Nanobody design against a Segetibacter ANTAR domain-containing protein

Target sequence: MQSTETIKEVVEQLQNVQLAFTVQINSYQQLQRELAERLNYLITHDFSLVVSILYRLDISEKKLKQLLAQTREATAGDIIAELIVERQLQKIETRKAFKNNPPDIPEAERW

Starting nanobody, numbered sequentially along the chain like the target: QVQLQESGGGLVQPGGSLRLSCAASGTSNDGYYTGWYRQAPGKERELVASITFLGRTKYAESVEGRFTISRDNVKNTLYLQMNSLKPEDTAMYYCRDFADGSWGQGTQVTVSS

All structures and effects described here come from computational predictions of the binding interface, not from measurements.

With Y32R/Y33W, affinity for the target will probably fall sharply. In the starting design, the binder's Tyr32 in CDR1 packs against target Tyr28, Gln32 and Val85 and hydrogen bonds to that glutamine, while Tyr33 only grazes target Glu86. The mutant cannot be placed reliably on the target. Trading a well-packed ring for a flexible, charged arginine is a plausible cause, though the bulkier tryptophan may contribute.

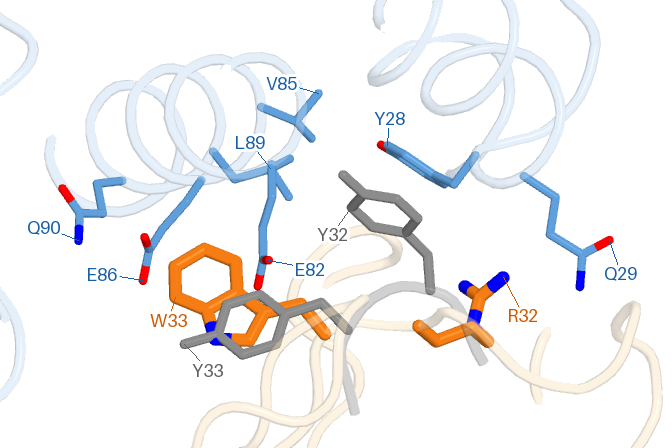
Y32R/Y33W near target Tyr28, Val85 and Glu86, with old side chains in gray, new ones in orange and target residues in blue. The close-ups each come from a single predicted structure, whose polar contacts are dashed; the text follows the consensus of the predictions, so the two can differ.

For the Y33V/R96N mutant, the predicted strength of binding shrinks, and no dependable pose emerges. The binder's Arg96 in CDR3 forms a salt bridge with target Glu93, which a short, neutral asparagine cannot reproduce. That looks like a greater loss than Tyr33's faint contact, but the two mutations are not tested apart.

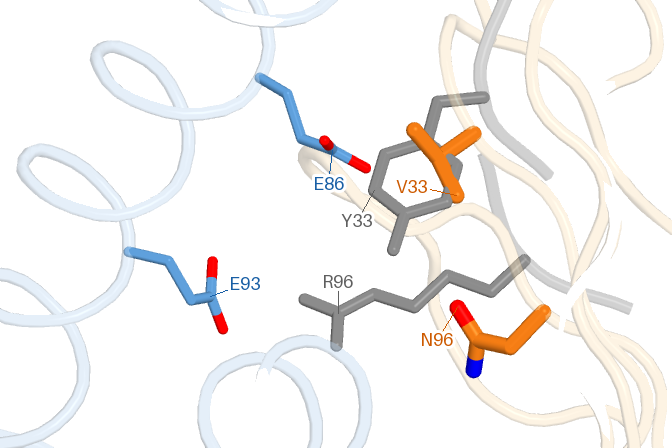
Y33V/R96N with target Glu86 and Glu93.

S28A/A99S is predicted to make the nanobody bind no differently. Its Ser28 has no consistent contact, and alanine there just brushes target Ser3. In CDR3, Ala99 packs against target Tyr28 and Leu89, and the similarly small serine keeps the Tyr28 contact. The starting design remains the current lead.

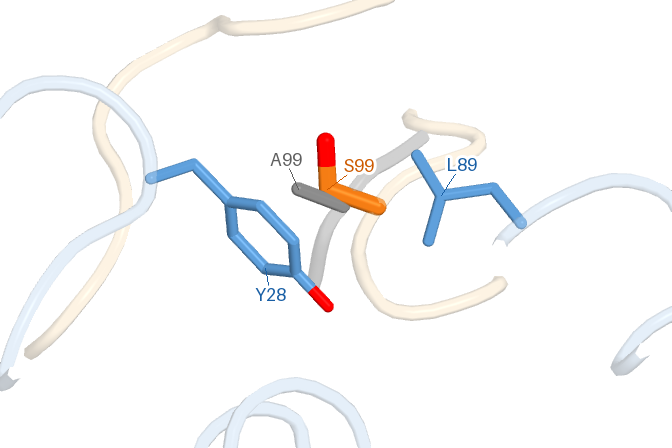
A99S beside target Tyr28 and Leu89.

Against the current lead, L54E/D100H greatly lowers predicted affinity. The binder's Leu54 in CDR2 rests on target Ala74, Asp78, Ile79 and Glu82, with a backbone hydrogen bond to Glu82, and its Asp100 lies against target Ser3. The mutant has no convincing bound arrangement. Glutamate at 54 would replace hydrophobic packing with a negative charge beside two acidic residues, a likely source of repulsion, although the histidine's share is unknown.

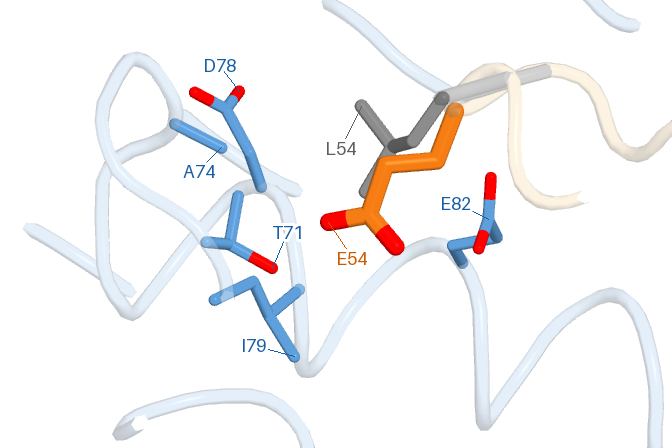
L54E laid onto the earlier design's pose, near target Ala74, Asp78, Ile79 and Glu82.

With F53L/A99Y, affinity will probably drop steeply. The binder's Phe53 packs on target Gln29 and Gln32, and its backbone hydrogen bonds to Glu82. Leucine removes the flat aromatic face, while tyrosine at 99 puts a large ring where only a methyl group meets target Tyr28 and Leu89. Either lost packing or crowding could explain why the mutant finds no reliable pose.

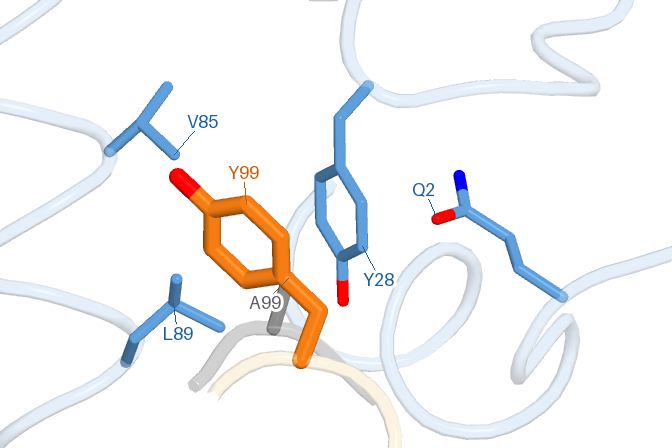
A99Y near target Gln2, Tyr28, Val85 and Leu89.

Predicted binding weakens greatly for D30N/Y32E, and the placement of the nanobody becomes uncertain. Its Asp30 has a backbone hydrogen bond with target Gln29, which asparagine could in principle retain. Glutamate at 32 is the more drastic change and the likelier cause, since it removes the ring packed against target Tyr28 and Val85 and brings a negative charge near Glu82.

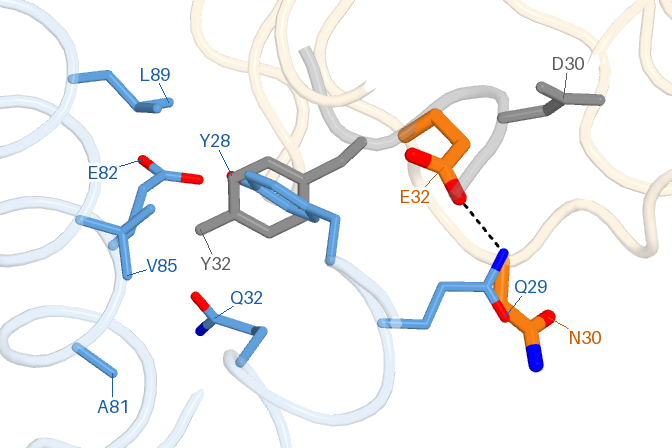
D30N/Y32E among target Tyr28, Gln29, Gln32, Glu82 and Val85.

N29S/F53Y is expected to make the nanobody bind better. Its Asn29 packs on target Tyr28, whereas serine only skims Tyr28 and Ser3. Tyr53 keeps the phenylalanine's contact with target Gln32 and its backbone hydrogen bond to Glu82, and now packs on Glu82 in place of Gln29. A ring with a hydroxyl may suit these polar neighbors, though the gain belongs to the pair. This mutant becomes the current lead.

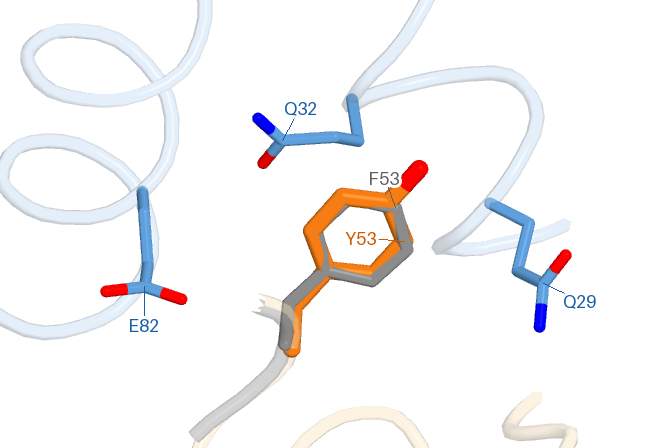
F53Y with target Gln29, Gln32 and Glu82.

Relative to that lead, T52F/F98I raises predicted affinity. The binder's Thr52 in CDR2 touches and hydrogen bonds to target Glu82. Phenylalanine gives up the bond but spans both Glu82 and Glu86, probably lying against the nonpolar parts of their side chains. Ile98 loses Phe98's marginal contact with target Leu89. The pose also shifts: binder Ala99 gains a backbone hydrogen bond to target Tyr28 and leaves Leu89, and binder Tyr33 eases off Glu86. Both mutations are carried forward.

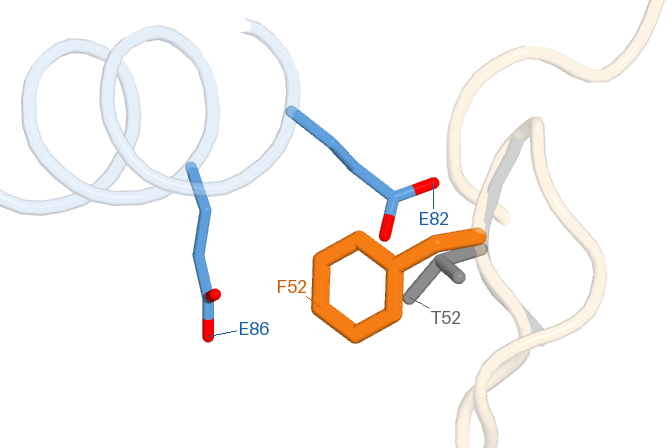
T52F against target Glu82 and Glu86.

With Y33L/A99S, affinity will probably decrease a great deal, and no trustworthy pose is found. In the current lead, Tyr33 makes only glancing contact with target Glu86 and Leu89, while Ala99 packs on and hydrogen bonds to target Tyr28. These contacts do not explain so large a loss, especially as serine at 99 is tolerated in S28A/A99S.

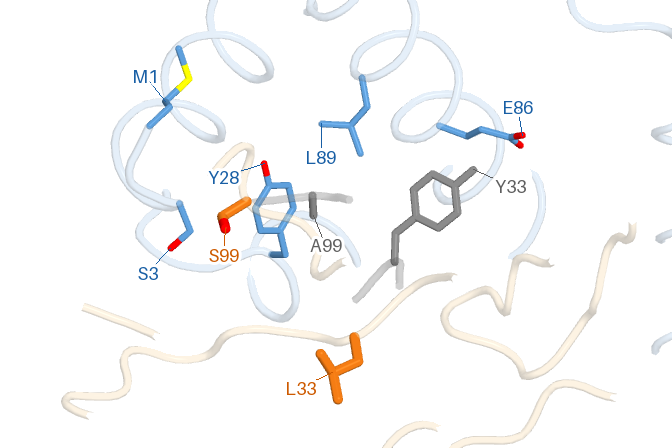
Y33L/A99S laid onto the earlier design's pose, near target Tyr28, Glu86 and Leu89.

For K58N/A99S, the predicted strength of binding holds. The binder's Lys58 in CDR2 forms a salt bridge with target Glu86 but also sits near the like-charged Lys63, so asparagine removes an attraction and a repulsion together. Ser99 keeps both interactions with target Tyr28. Elsewhere, binder Tyr33 gains packing and a hydrogen bond with Glu86, and Leu54 trades its packing on Glu82 for target Gln32, while the backbone bonds from binder residues 53 and 54 to Glu82 disappear. The lead is unchanged.

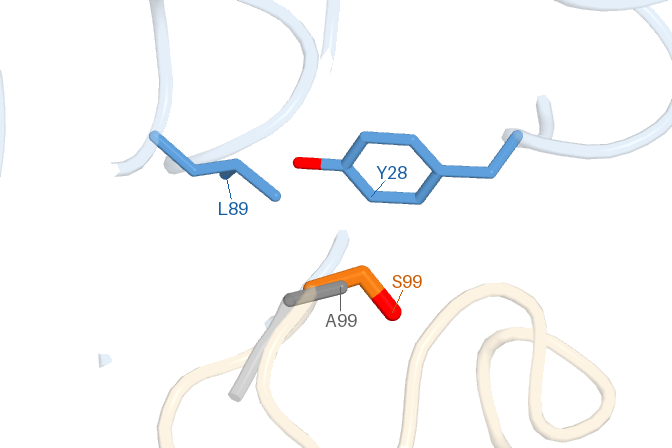
A99S next to target Tyr28 and Leu89.

Y32Q/F52L is predicted to make the nanobody bind far worse. Leu52 still packs on target Glu82 and Glu86, but glutamine at binder position 32 holds none of the tyrosine's contacts. The pose shifts, with binder Ala99 losing its hydrogen bond to target Tyr28 and Tyr33 settling on Leu89. The contacts point mainly to the missing Tyr32 ring.

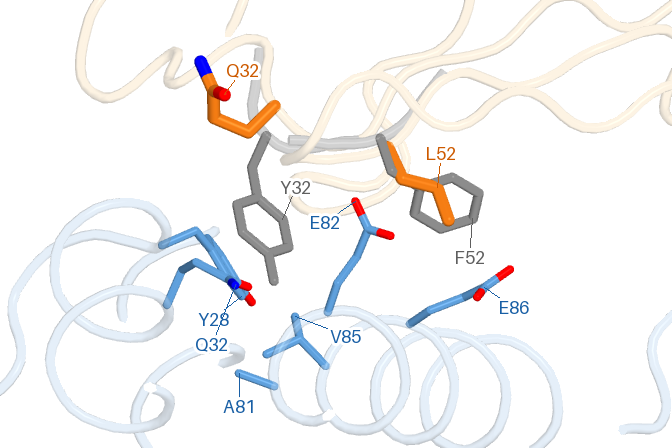
Y32Q/F52L with target Tyr28, Gln32, Glu82, Val85 and Glu86.

Compared with the current lead, S29E/R56L sharply lowers predicted affinity and leaves the pose unresolved. Although near target Lys63, the binder's Arg56 in CDR2 packs on Leu67 and forms salt bridges with Glu82 and Glu86. Leucine could offer packing but no charge pairing. Glutamate at 29, replacing a serine that rests on target Tyr28, also makes the binder more negative, which may be unfavorable against this acidic surface.

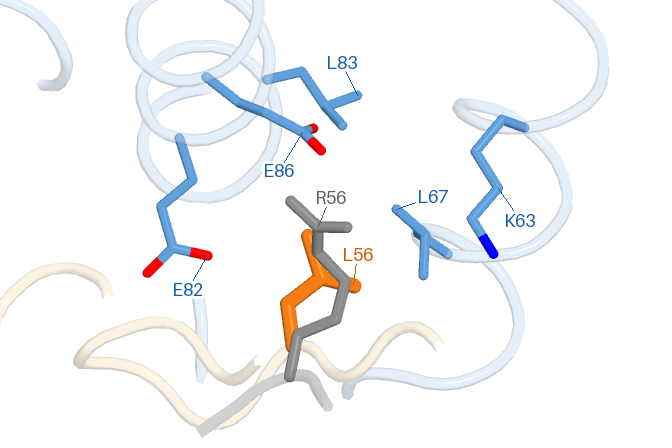
R56L near target Lys63, Leu67, Glu82 and Glu86.

With Y32W/Y53E, affinity will probably fall a long way. The nanobody adopts a different pose, in which Trp32 packs on target Lys63, Leu67, Ile79 and Leu83 and hydrogen bonds to Gln66, and Glu53 forms salt bridges with Lys63 and Arg87. Both positions abandon their original partners around target Gln32. New contacts that look sensible individually need not make up for the arrangement they replace.

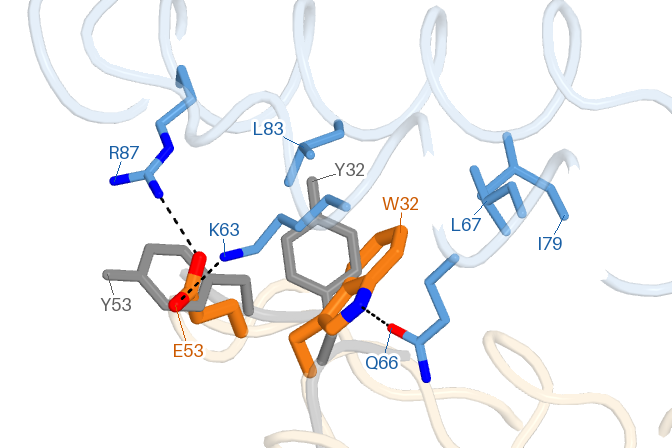
Y32W/Y53E with the old binder laid onto the new pose, near target Lys63, Gln66, Leu67, Ile79, Leu83 and Arg87.

For Y33H/Y53S, predicted binding shrinks markedly. The binder's Tyr53 packs on target Gln29 and Gln32 in the current lead, but serine scarcely reaches Gln29, and His33 makes no lasting contact. As the pose shifts, binder Leu54 loses its packing and backbone bond with Glu82 and meets target Gln32, while Arg56 packs on Glu82. The result suggests that a hydroxyl without the ring is not enough at 53, though His33 may share the blame.

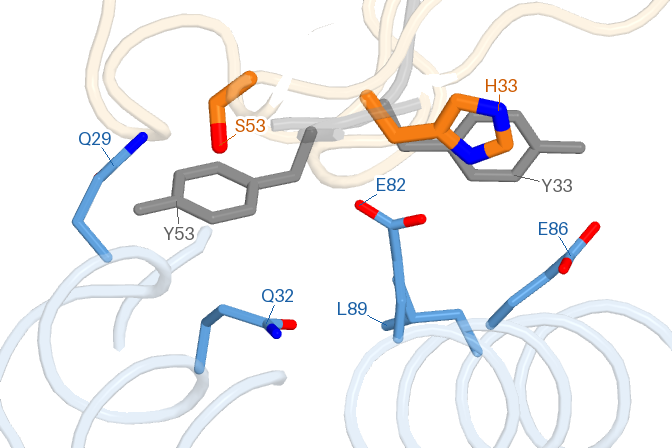
Y33H/Y53S near target Gln29, Gln32, Glu82, Glu86 and Leu89.

T27V/D100T is expected to leave binding about the same. Neither threonine nor valine at binder position 27 engages the target steadily, and Thr100 rests on target Ser3 as Asp100 does. This contact appears not to need a negative charge. The mutations are not kept.

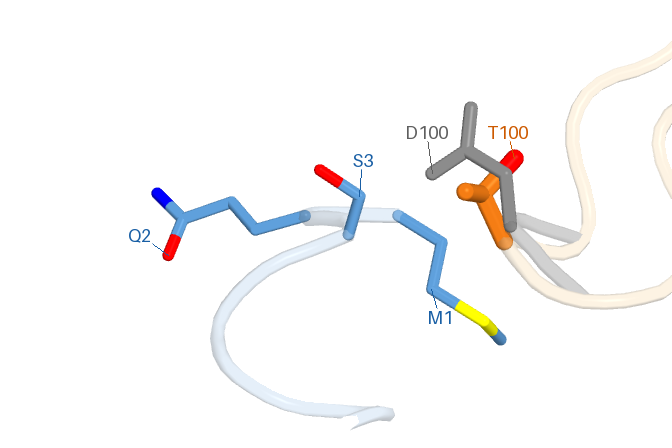
D100T beside target Met1, Gln2 and Ser3.

With the current lead as the baseline, Y33L/K58N raises predicted affinity. Leu33 grazes target Glu86 and Leu89 much as tyrosine does. Asn58 lightly touches target Lys63 and Glu86, with neither the lysine's repulsion nor its salt bridge. Binder Leu54 again trades Glu82 for target Gln32, and the backbone bonds from 53 and 54 to Glu82 are lost. The contacts do not clearly account for the gain. Since Y33L fares badly and K58N is neutral when each is paired with A99S, their effects seem to depend on context. This mutant becomes the current lead.

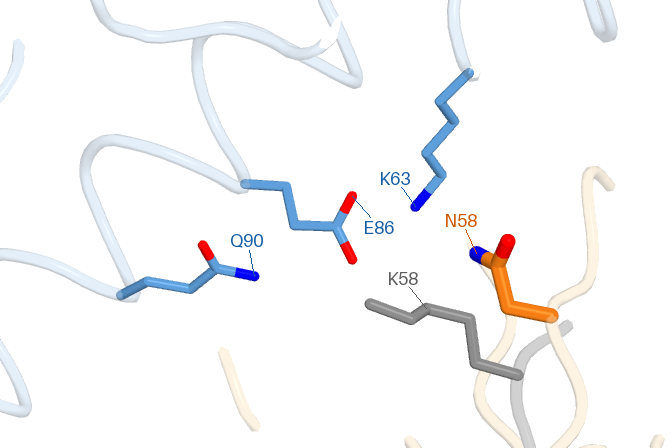
K58N with target Lys63, Glu86 and Gln90.

With S29N/F52T, which restores two starting residues, affinity will probably decrease. Binder position 29 has no stable contact either way. Thr52 regains its hydrogen bond to target Glu82 but gives up packing on Glu86. The backbone bonds from 53 and 54 to Glu82 return too, and binder Leu54 moves from target Gln32 to Ile79. Since the mutant does worse despite these added bonds, the broad packing of Phe52 seems the more valuable feature.

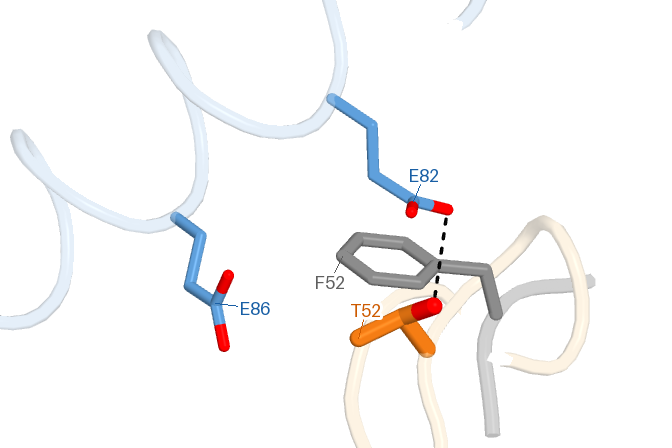
F52T with target Glu82 and Glu86.

For Y32M/R56T, the predicted strength of binding falls steeply, with no credible pose. Methionine is hydrophobic but lacks the flat ring and hydroxyl that Tyr32 presents to the target. Threonine is short and uncharged, so it cannot replace Arg56's salt bridge to target Glu82 and may not reach Leu67. Either loss could be responsible.

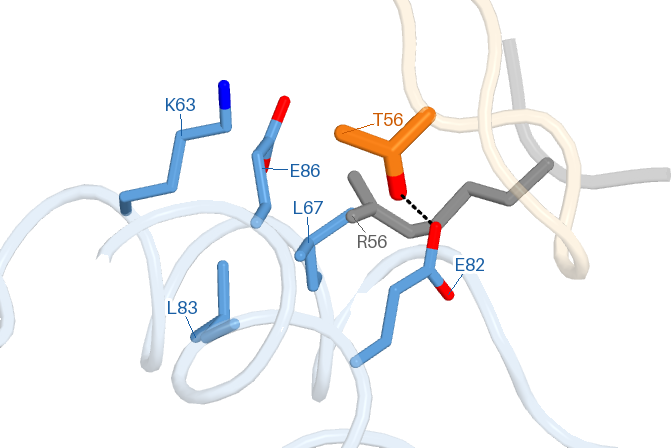
R56T near target Lys63, Leu67, Glu82 and Glu86.

Y32H/F52S is predicted to make the nanobody bind much worse, again without a reliable placement. Histidine offers a smaller, more polar ring than tyrosine for target Tyr28 and Val85, and serine cannot cover Glu82 and Glu86 as Phe52 does. Both mutations probably take away packing surface.

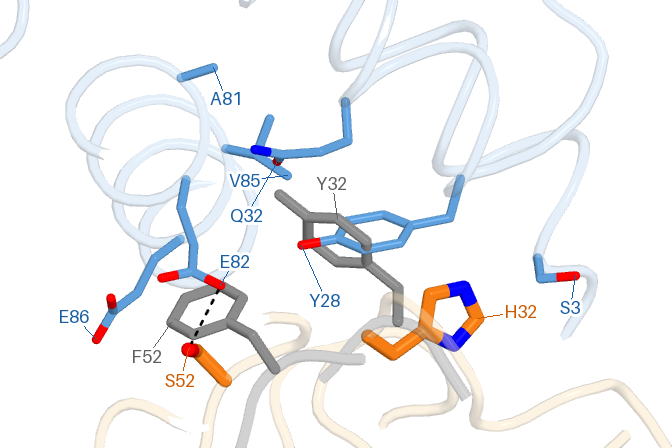
Y32H/F52S near target Tyr28, Gln32, Glu82, Val85 and Glu86.

The best design overall carries N29S/Y33L/T52F/F53Y/K58N/F98I. It is predicted to bind far better than the starting nanobody, with moderate confidence in the modelled interface.

Final sequence: QVQLQESGGGLVQPGGSLRLSCAASGTSSDGYLTGWYRQAPGKERELVASIFYLGRTNYAESVEGRFTISRDNVKNTLYLQMNSLKPEDTAMYYCRDIADGSWGQGTQVTVSS

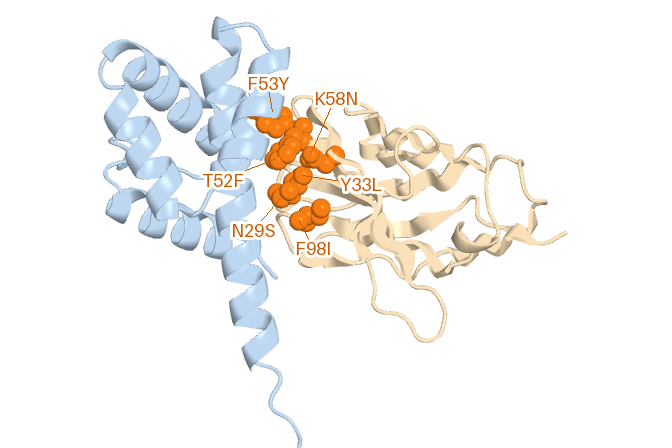
The final complex, with the target in pale blue, the binder in pale orange and side chains that differ from the start as orange spheres.

The predictions favor a binder that lays aromatic side chains across the target's helical surface. Tyrosine suits binder position 32, where it packs on target Tyr28, Gln32 and Val85 and hydrogen bonds to the glutamine. Every mutant replacing it does far worse, although each carries a second mutation. Phenylalanine is favored at 52, over target Glu82 and Glu86, and an aromatic ring at 53, against target Gln29 and Gln32. Leu54 extends this packing to target Gln32 and Asp78.

Around these, the models favor keeping Arg56 and Arg96, paired with target Glu82 and Glu93. A small residue fits at 99, where the backbone hydrogen bonds to target Tyr28, and binder Asp30 bonds to the backbone of target Gln29. Positions 27, 28 and 100 tolerate modest changes, while leucine at 33 and asparagine at 58 are favored as a pair. The changes to avoid, on these predictions, are replacing Tyr32, stripping the ring from 52 or 53, removing either arginine, adding bulk at 99 and placing new negative charge near target Asp78 and Glu82.